Client: My target is a transcriptional regulator from Pirellulaceae, possibly just one domain of it. What is the site like?

The target sequence is: MSVATLSPAASTASFAPASETFARAHGRVCQRANTKWSPAKVLRTAMADSDRFVVQLDYVDSKGKRTRRTVSPIRFGAADRFLGLCLCREEPRQFHLSRCSNFQLLDADDVIMPVEMVELD

My starting minibinder is: DPFSDSDARQMLRVLARFFRRALRRGRSSQQDQEAILRMLYRMLERMMRYMEGNPEAIDFARKLLKRFLKMLKKRRR

Folding the sequences together gives this model.
Amino acid sequence: MSVATLSPAASTASFAPASETFARAHGRVCQRANTKWSPAKVLRTAMADSDRFVVQLDYVDSKGKRTRRTVSPIRFGAADRFLGLCLCREEPRQFHLSRCSNFQLLDADDVIMPVEMVELD
Amino acid sequence: DPFSDSDARQMLRVLARFFRRALRRGRSSQQDQEAILRMLYRMLERMMRYMEGNPEAIDFARKLLKRFLKMLKKRRR
């Protein structure tokens, strides 16, 4: 699992100390998740606390195309699937867990829509 | 696999939270707001297709829209 993508902005001096403390607490959870947690735990955490967290993952669609997606997971569904809001496509989607990889927990406050879906290859 | 009323409520909470965050960021958040509204529209469209011809689906879509607007108004400070 890749390491966290959360970098403090070098020039955002406008944050109050309380803001910084809150952002750091989120960053520490994301760092632990991204180095220690199973994909299922990452998804469950984001489902349970969607105000704080979203998930990035690589996804292979039925045609074999690989993309990196940012998703707000909603619930697990039938075996091997979960329902999520794909922020990149701006729609709800079913995701097959067997087609997902490289899970990363992100702070929802760091996500600005619209979100680019990056093609991988 | 269609999504239930419970799924729709959870997705609305997610959208409302992104929208409130966009409002906190101020004037430069118009693209954020437009993306969130596009997602709401696609959710409604998808629900209408899967429930076409069902009076309960129309009522559900109306309730969903009302809940979303209520959520947006709740935290405008």

Consultant: The target offers a hydrophobic patch around Ile74, Leu83, Leu85, Leu87 and Pro92, and a loop from Val111 to Pro114, with charges at Asp51, Arg75, Glu90 and Asp109. The binder's first two helices lie against it. All structures and outcomes here are computed predictions, not measurements.

Client: Do the binder mutations M11Q, R21L and R42L damage the interface?

Consultant: Yes, predicted binding suffers badly, so the starting design remains the incumbent. Binder Met11 sits on the hydrophobic patch, while Arg21 and Arg42 pair with target Asp109 and Glu90. The mutant cannot be placed reliably, so which loss matters is unclear.

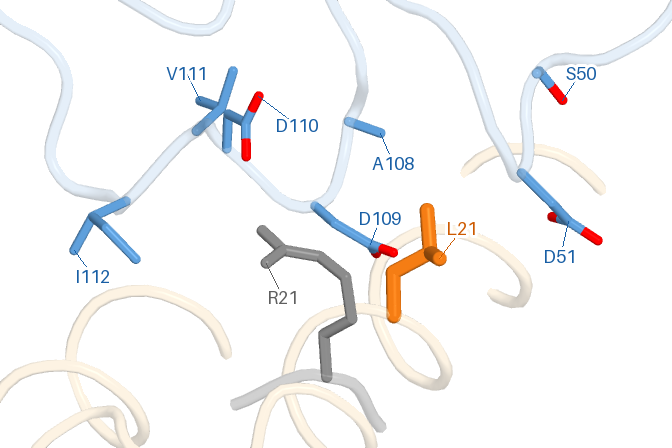
R21L near target Ala108 and Asp109, with the old side chain gray, the new orange and target residues blue. Each close-up shows one of several predicted models, with close polar atoms joined by dashes; the text follows the consensus of the predictions, so the two can differ.

Client: Would L15V, R21I and M39S leave it binding any differently?

Consultant: Yes, more strongly in the prediction, making this the incumbent. Binder Ser39, in helix 2, trades methionine's contacts with target Leu85 and Leu87 for a hydrogen bond to Glu90. Binder Ile21 touches target Asp109 without the salt bridge, and Val15 grazes target Leu85. No single mutation can take the credit.

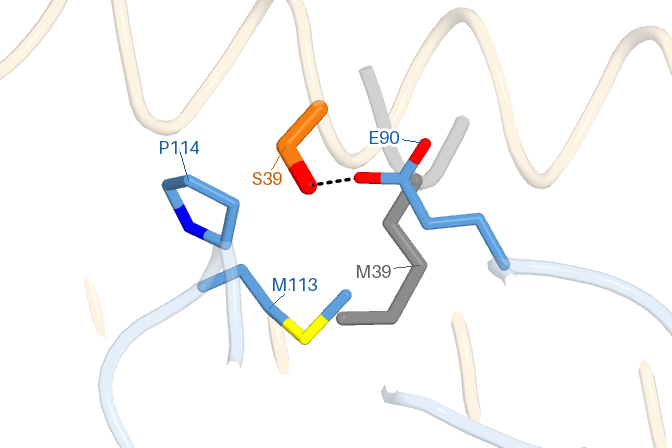
M39S beside target Glu90, Met113 and Pro114, with the old binder overlaid on the new pose.

Client: Would it bind better or worse after F18H and I36S?

Consultant: Better, by prediction, and both carry forward. Binder His18 gives up target Val54 and Leu87 but touches Val111 and Met113. Binder Ser36 exchanges packing against target Ile112 for a hydrogen bond to the Met113 backbone, suggesting that a small polar group suits this loop.

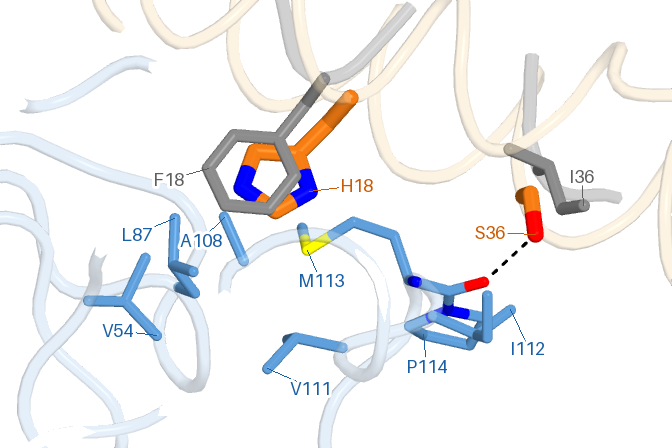
F18H and I36S near target Val111, Ile112 and Met113.

Client: Would D7M and M43R help or hurt?

Consultant: Hurt, with a large predicted loss. Binder Met7 cannot keep aspartate's salt bridge to target Arg75. Binder Arg43 pairs with target Glu90 but leaves Leu85 and Leu87, and the pose shifts. A charge is probably poor cover for those leucines.

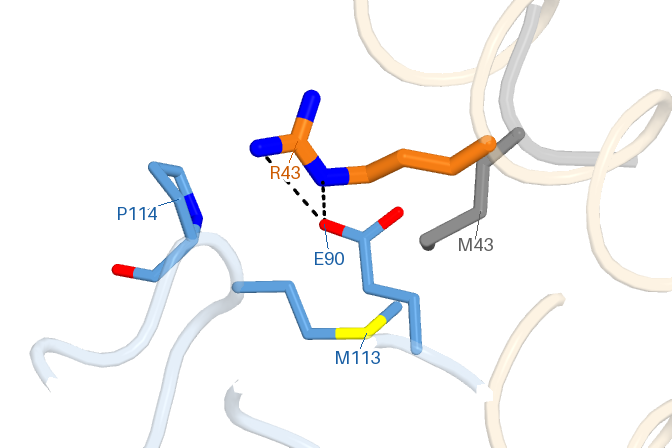
M43R near target Glu90, Met113 and Pro114, with the old binder overlaid on the new pose.

Client: Do Q10K and M43I damage the interface?

Consultant: No, predicted binding holds, and the incumbent stays. Binder Lys10 loses hydrogen bonds to target Met47 and Ser50 but keeps Ile74. Binder Ile43 reaches less of the target than methionine, yet still covers its Leu85, which may suffice.

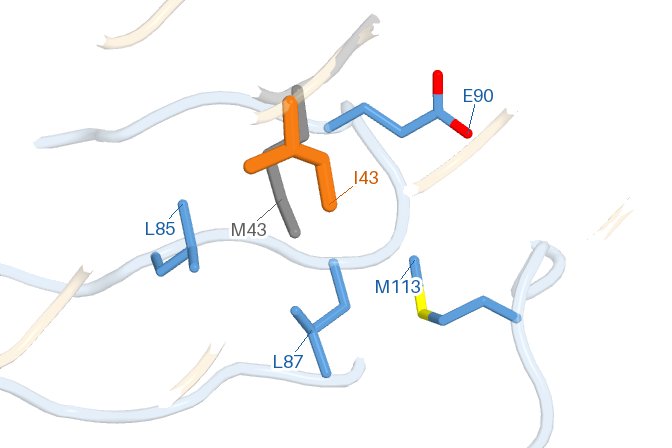
M43I near target Leu85, Leu87 and Glu90, with the old binder overlaid on the new pose.

Client: Would Q10K, R13H, A35E and Y41I change binding?

Consultant: Yes, it is modelled as stronger, and this becomes the incumbent. The contacts don't explain why. Binder Lys10 again sheds hydrogen bonds, His13 loses a salt bridge to target Asp51, and positions 35 and 41 hardly engage. Elsewhere, binder Arg25 gains contact with target Ile112.

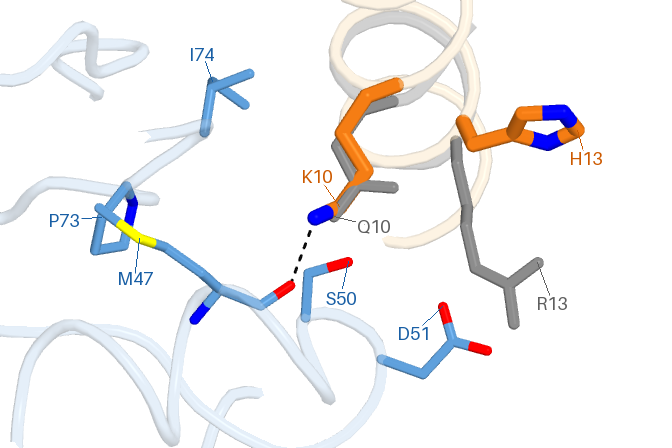
Q10K and R13H near target Ser50, Asp51 and Ile74.

Client: Is binding better or worse after D7N and H18W?

Consultant: Neither, it is expected to be similar, so neither is kept. Binder Asn7 replaces the salt bridge to target Arg75 with a hydrogen bond. Binder Trp18 spreads from target Val111 onto Val54, Leu87, Ala108 and Met113, but the extra packing brings no net gain.

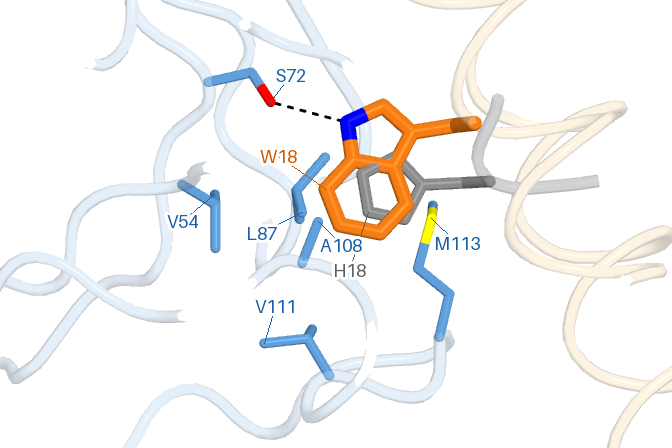
H18W among target Val54, Leu87, Val111 and Met113.

Client: Would S28M and D32K help or hurt?

Consultant: Neither, really, in the prediction, and the incumbent stands. Both positions previously lacked lasting contacts. Now binder Met28, in a loop, rests on target Ile112 and Lys32 brushes it, perhaps too peripherally to matter.

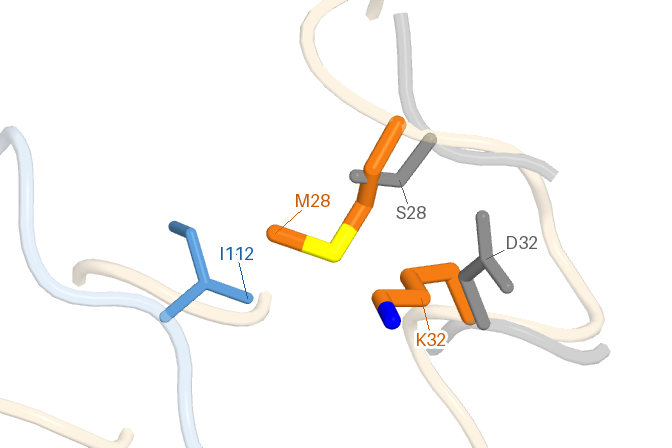
S28M and D32K beside target Ile112.

Client: Can you tell me whether P2N and M43I damage the interface?

Consultant: Binding is predicted to hold, leaving the incumbent in place. Binder Asn2 loses only a faint touch on target Arg75. Binder Ile43 again keeps target Leu85 and Glu90 while releasing Leu87 and Met113, so this aliphatic substitute seems tolerated.

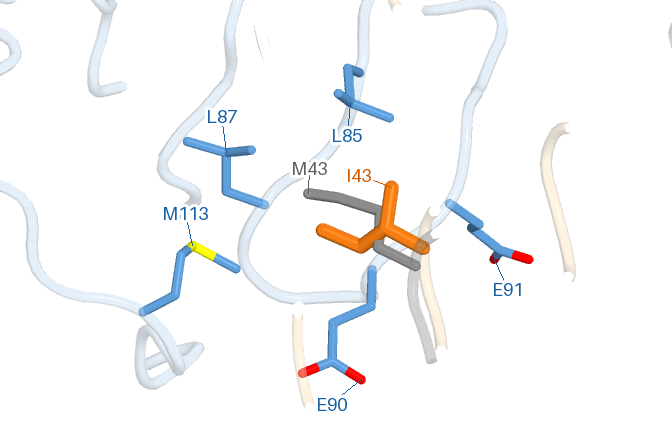
M43I near target Leu85, Leu87, Glu90 and Met113.

Client: Would a mutant with R17H, S36Y and S39K bind differently from the incumbent?

Consultant: Yes, far more weakly, as modelled. Binder His17 loses the salt bridge to target Asp109, and Tyr36 the backbone hydrogen bond to target Met113. Binder Lys39 pairs with target Glu90, but Arg42 loses that partner and Met43 leaves the target's leucines. Larger side chains may push helix 2 away.

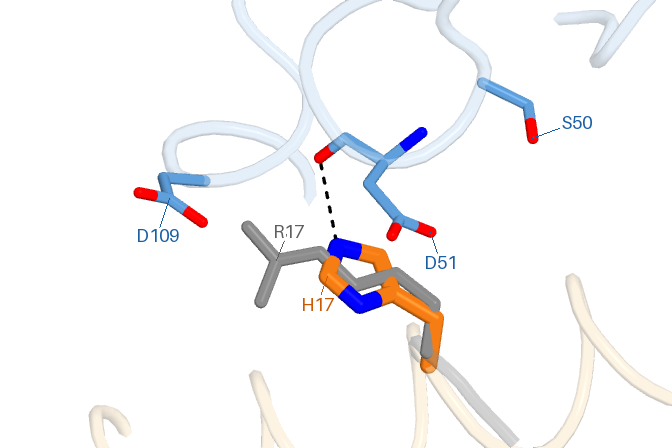
R17H near target Ser50, Asp51 and Asp109.

Client: Would it bind better or worse after D1S, H18F, M47V and R75V?

Consultant: Neither, computed binding is similar, so nothing carries forward. Binder Phe18 adds hydrophobic packing on target Val54, Leu87 and Met113, while Ser1 loses a salt bridge to target Arg75 and Val47 loses target Leu85. These may offset each other. The binder's own position 75 lies outside the interface.

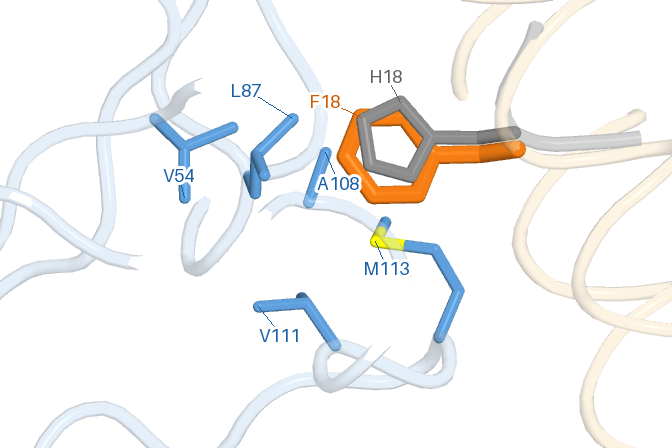
H18F among target Val54, Leu87, Val111 and Met113.

Client: Would D1S, D7N, V15P and R25M help or hurt?

Consultant: Hurt, according to the prediction. Both binder aspartates that pair with target Arg75 disappear, and binder Met25 only skims target Ile112, where arginine packed. Proline may also strain helix 1, since it lacks a backbone hydrogen-bond donor.

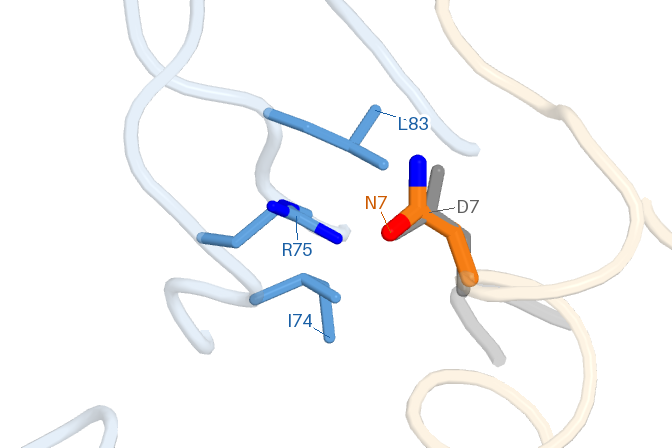
D7N near target Ile74, Arg75 and Leu83.

Client: Do D7Q and R17A damage the interface?

Consultant: No, binding is expected to hold, though the incumbent stays. The mutations remove salt bridges to target Arg75 and Asp109 but preserve packing on Leu83 and Asp51. Binder Arg20 now pairs with target Asp51, possibly compensating.

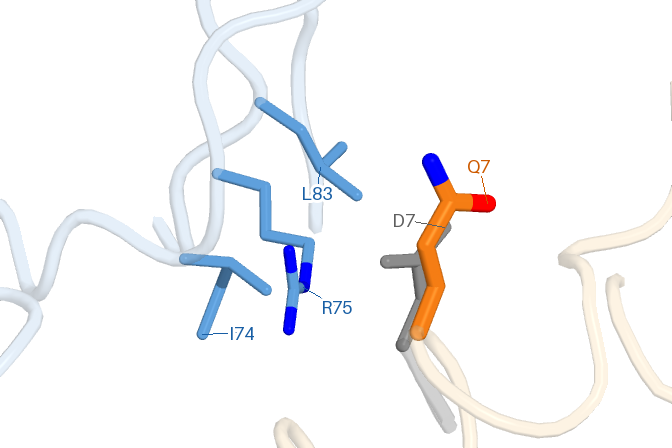
D7Q beside target Ile74, Arg75 and Leu83.

Client: Would V15I, R17A and Y50G make it bind any differently?

Consultant: No, essentially no differently in the prediction, so none is kept. Binder Ile15 sits more fully on target Leu85, while Gly50 gives up target Pro92. As binder Ala17 loses arginine's polar contacts, Arg20 again picks up target Asp51.

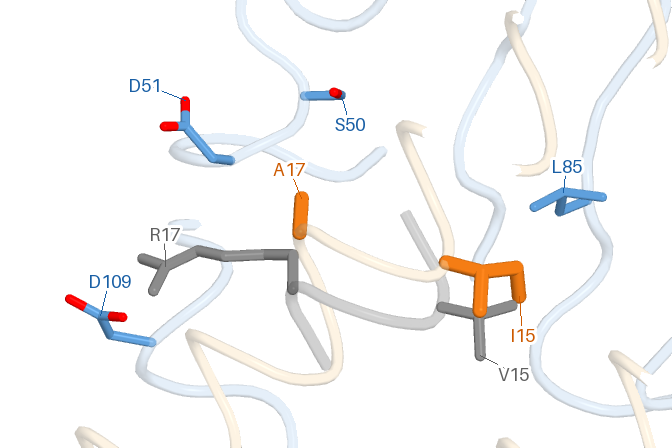
R17A and V15I near target Asp51, Leu85 and Asp109.

Client: Is binding better or worse after D7F, V14K and R46N?

Consultant: Much worse, the prediction suggests. Binder Phe7 and Asn46 forfeit salt bridges to target Arg75 and Glu90. Binder Lys14 gains hydrogen bonds to target Ser72 and the Pro73 backbone, but brings a charge near Leu85, where valine sat. Burying it could be costly.

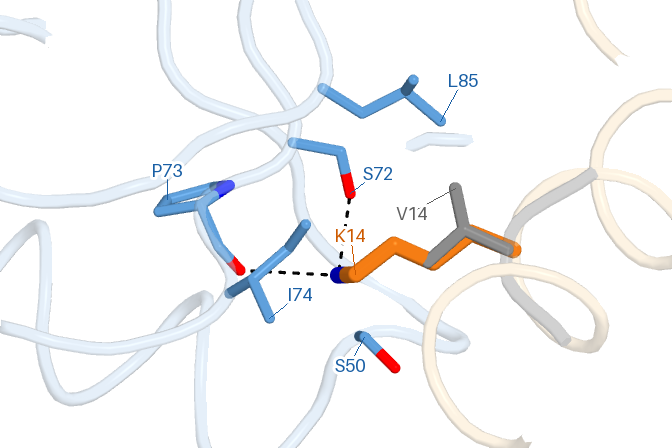
V14K among target Ser72, Pro73, Ile74 and Leu85.

Client: Would F3Y, E35D and S36E help or hurt?

Consultant: Hurt, as computed. Binder Tyr3 adds contact with target Pro92, and Asp35 remains marginal. Binder Glu36 touches target Met113 but loses serine's backbone hydrogen bond, a plausible cause, although binder Arg17 also loses its polar contacts.

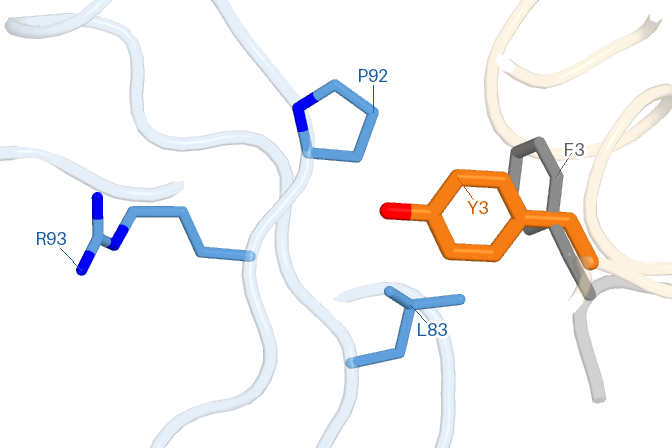
F3Y near target Leu83 and Pro92.

Client: Do K10Q, I21R and M43A damage the interface?

Consultant: Yes, predicted binding drops sharply. Binder Gln10 keeps target Ile74, and Arg21 gains a salt bridge to target Asp51. However, binder Ala43 retains only target Glu90, losing Leu85, Leu87 and Met113. Alanine is probably too short to cover that patch.

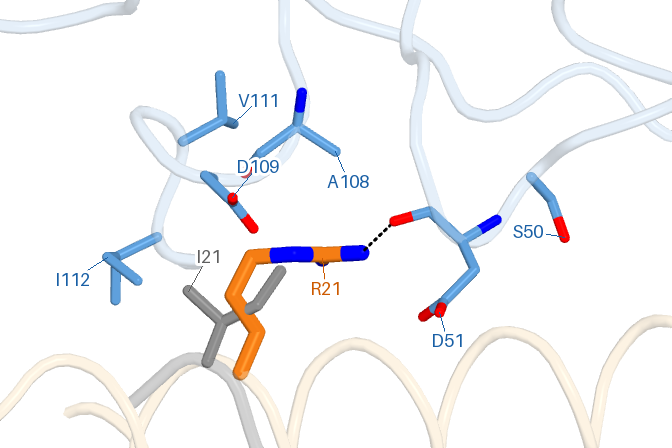
I21R near target Asp51, Ala108 and Ile112.

Client: Would M11I, S36I, M43F and Y50V change binding?

Consultant: Yes, it is predicted to be far weaker. Binder Ile11 and Val50 keep their hydrophobic partners, but Ile36 loses the hydrogen bond to target Met113, and Phe43 misses target Leu87. Binder Ser39 also parts from the target loop, suggesting that helix 2 fits less closely.

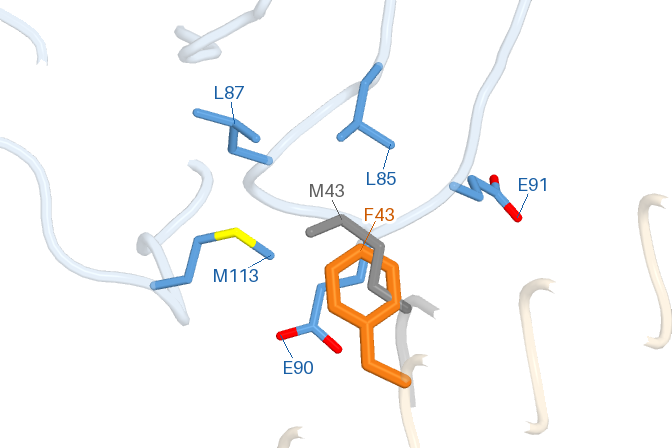
M43F among target Leu85, Leu87, Glu90 and Met113.

Client: Would it bind better or worse after D1Y, S39H, L40R and Y50V?

Consultant: Far worse, by prediction. Binder Tyr1 loses the salt bridge to target Arg75, His39 the hydrogen bond to target Glu90, and Val50 the contact with target Pro92. Binder Arg40 puts a charge where leucine met target Met113. As in the S39K mutant, binder Arg42 loses its salt bridge, perhaps through crowding.

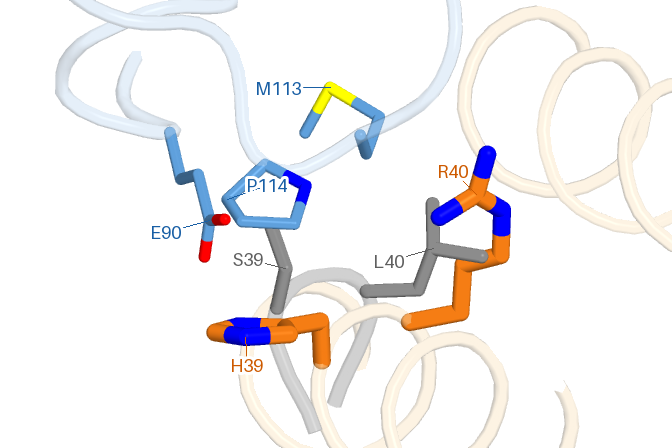
S39H and L40R near target Glu90, Met113 and Pro114.

Client: Which design comes out best overall?

Consultant: The incumbent carrying Q10K, R13H, L15V, F18H, R21I, A35E, I36S, M39S and Y41I. It is predicted to bind far better than the start, with a confidently modelled interface.

Its sequence is: DPFSDSDARKMLHVVARHFRIALRRGRSSQQDQEESLRSLIRMLERMMRYMEGNPEAIDFARKLLKRFLKMLKKRRR

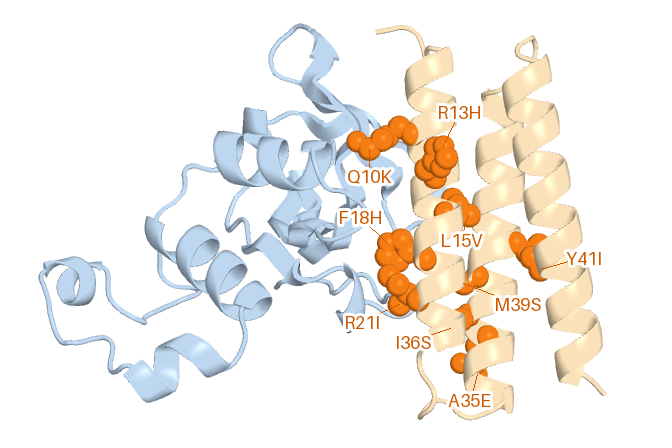
The final complex, with the target pale blue, the binder pale orange and side chains that differ from the start as orange spheres.

Client: So what does this target want from a binder?

Consultant: The predictions favor a hydrophobic center, with binder Met11, Val14, Met43 and Met47 covering target Ile74, Leu85, Leu87 and Pro92. Isoleucine also serves at 43. Beside the target loop, they favor small polar residues: binder Ser36 bonds to the target's Met113 backbone, and Ser39 to its Glu90.

Around that center, binder Arg42 and Arg46 pair with target Glu90, and binder Asp1 and Asp7 with target Arg75. Either aspartate can go without a predicted loss, but the mutant lacking both fares worse. Binder positions 17 and 18 are more forgiving, accepting alanine and larger aromatics respectively.

The predictions disfavor larger residues at binder 36 and 39, alanine, arginine or phenylalanine at 43, positive charges at 14 and 40, and proline in helix 1. Each warning is an inference, because every mutant combines several mutations.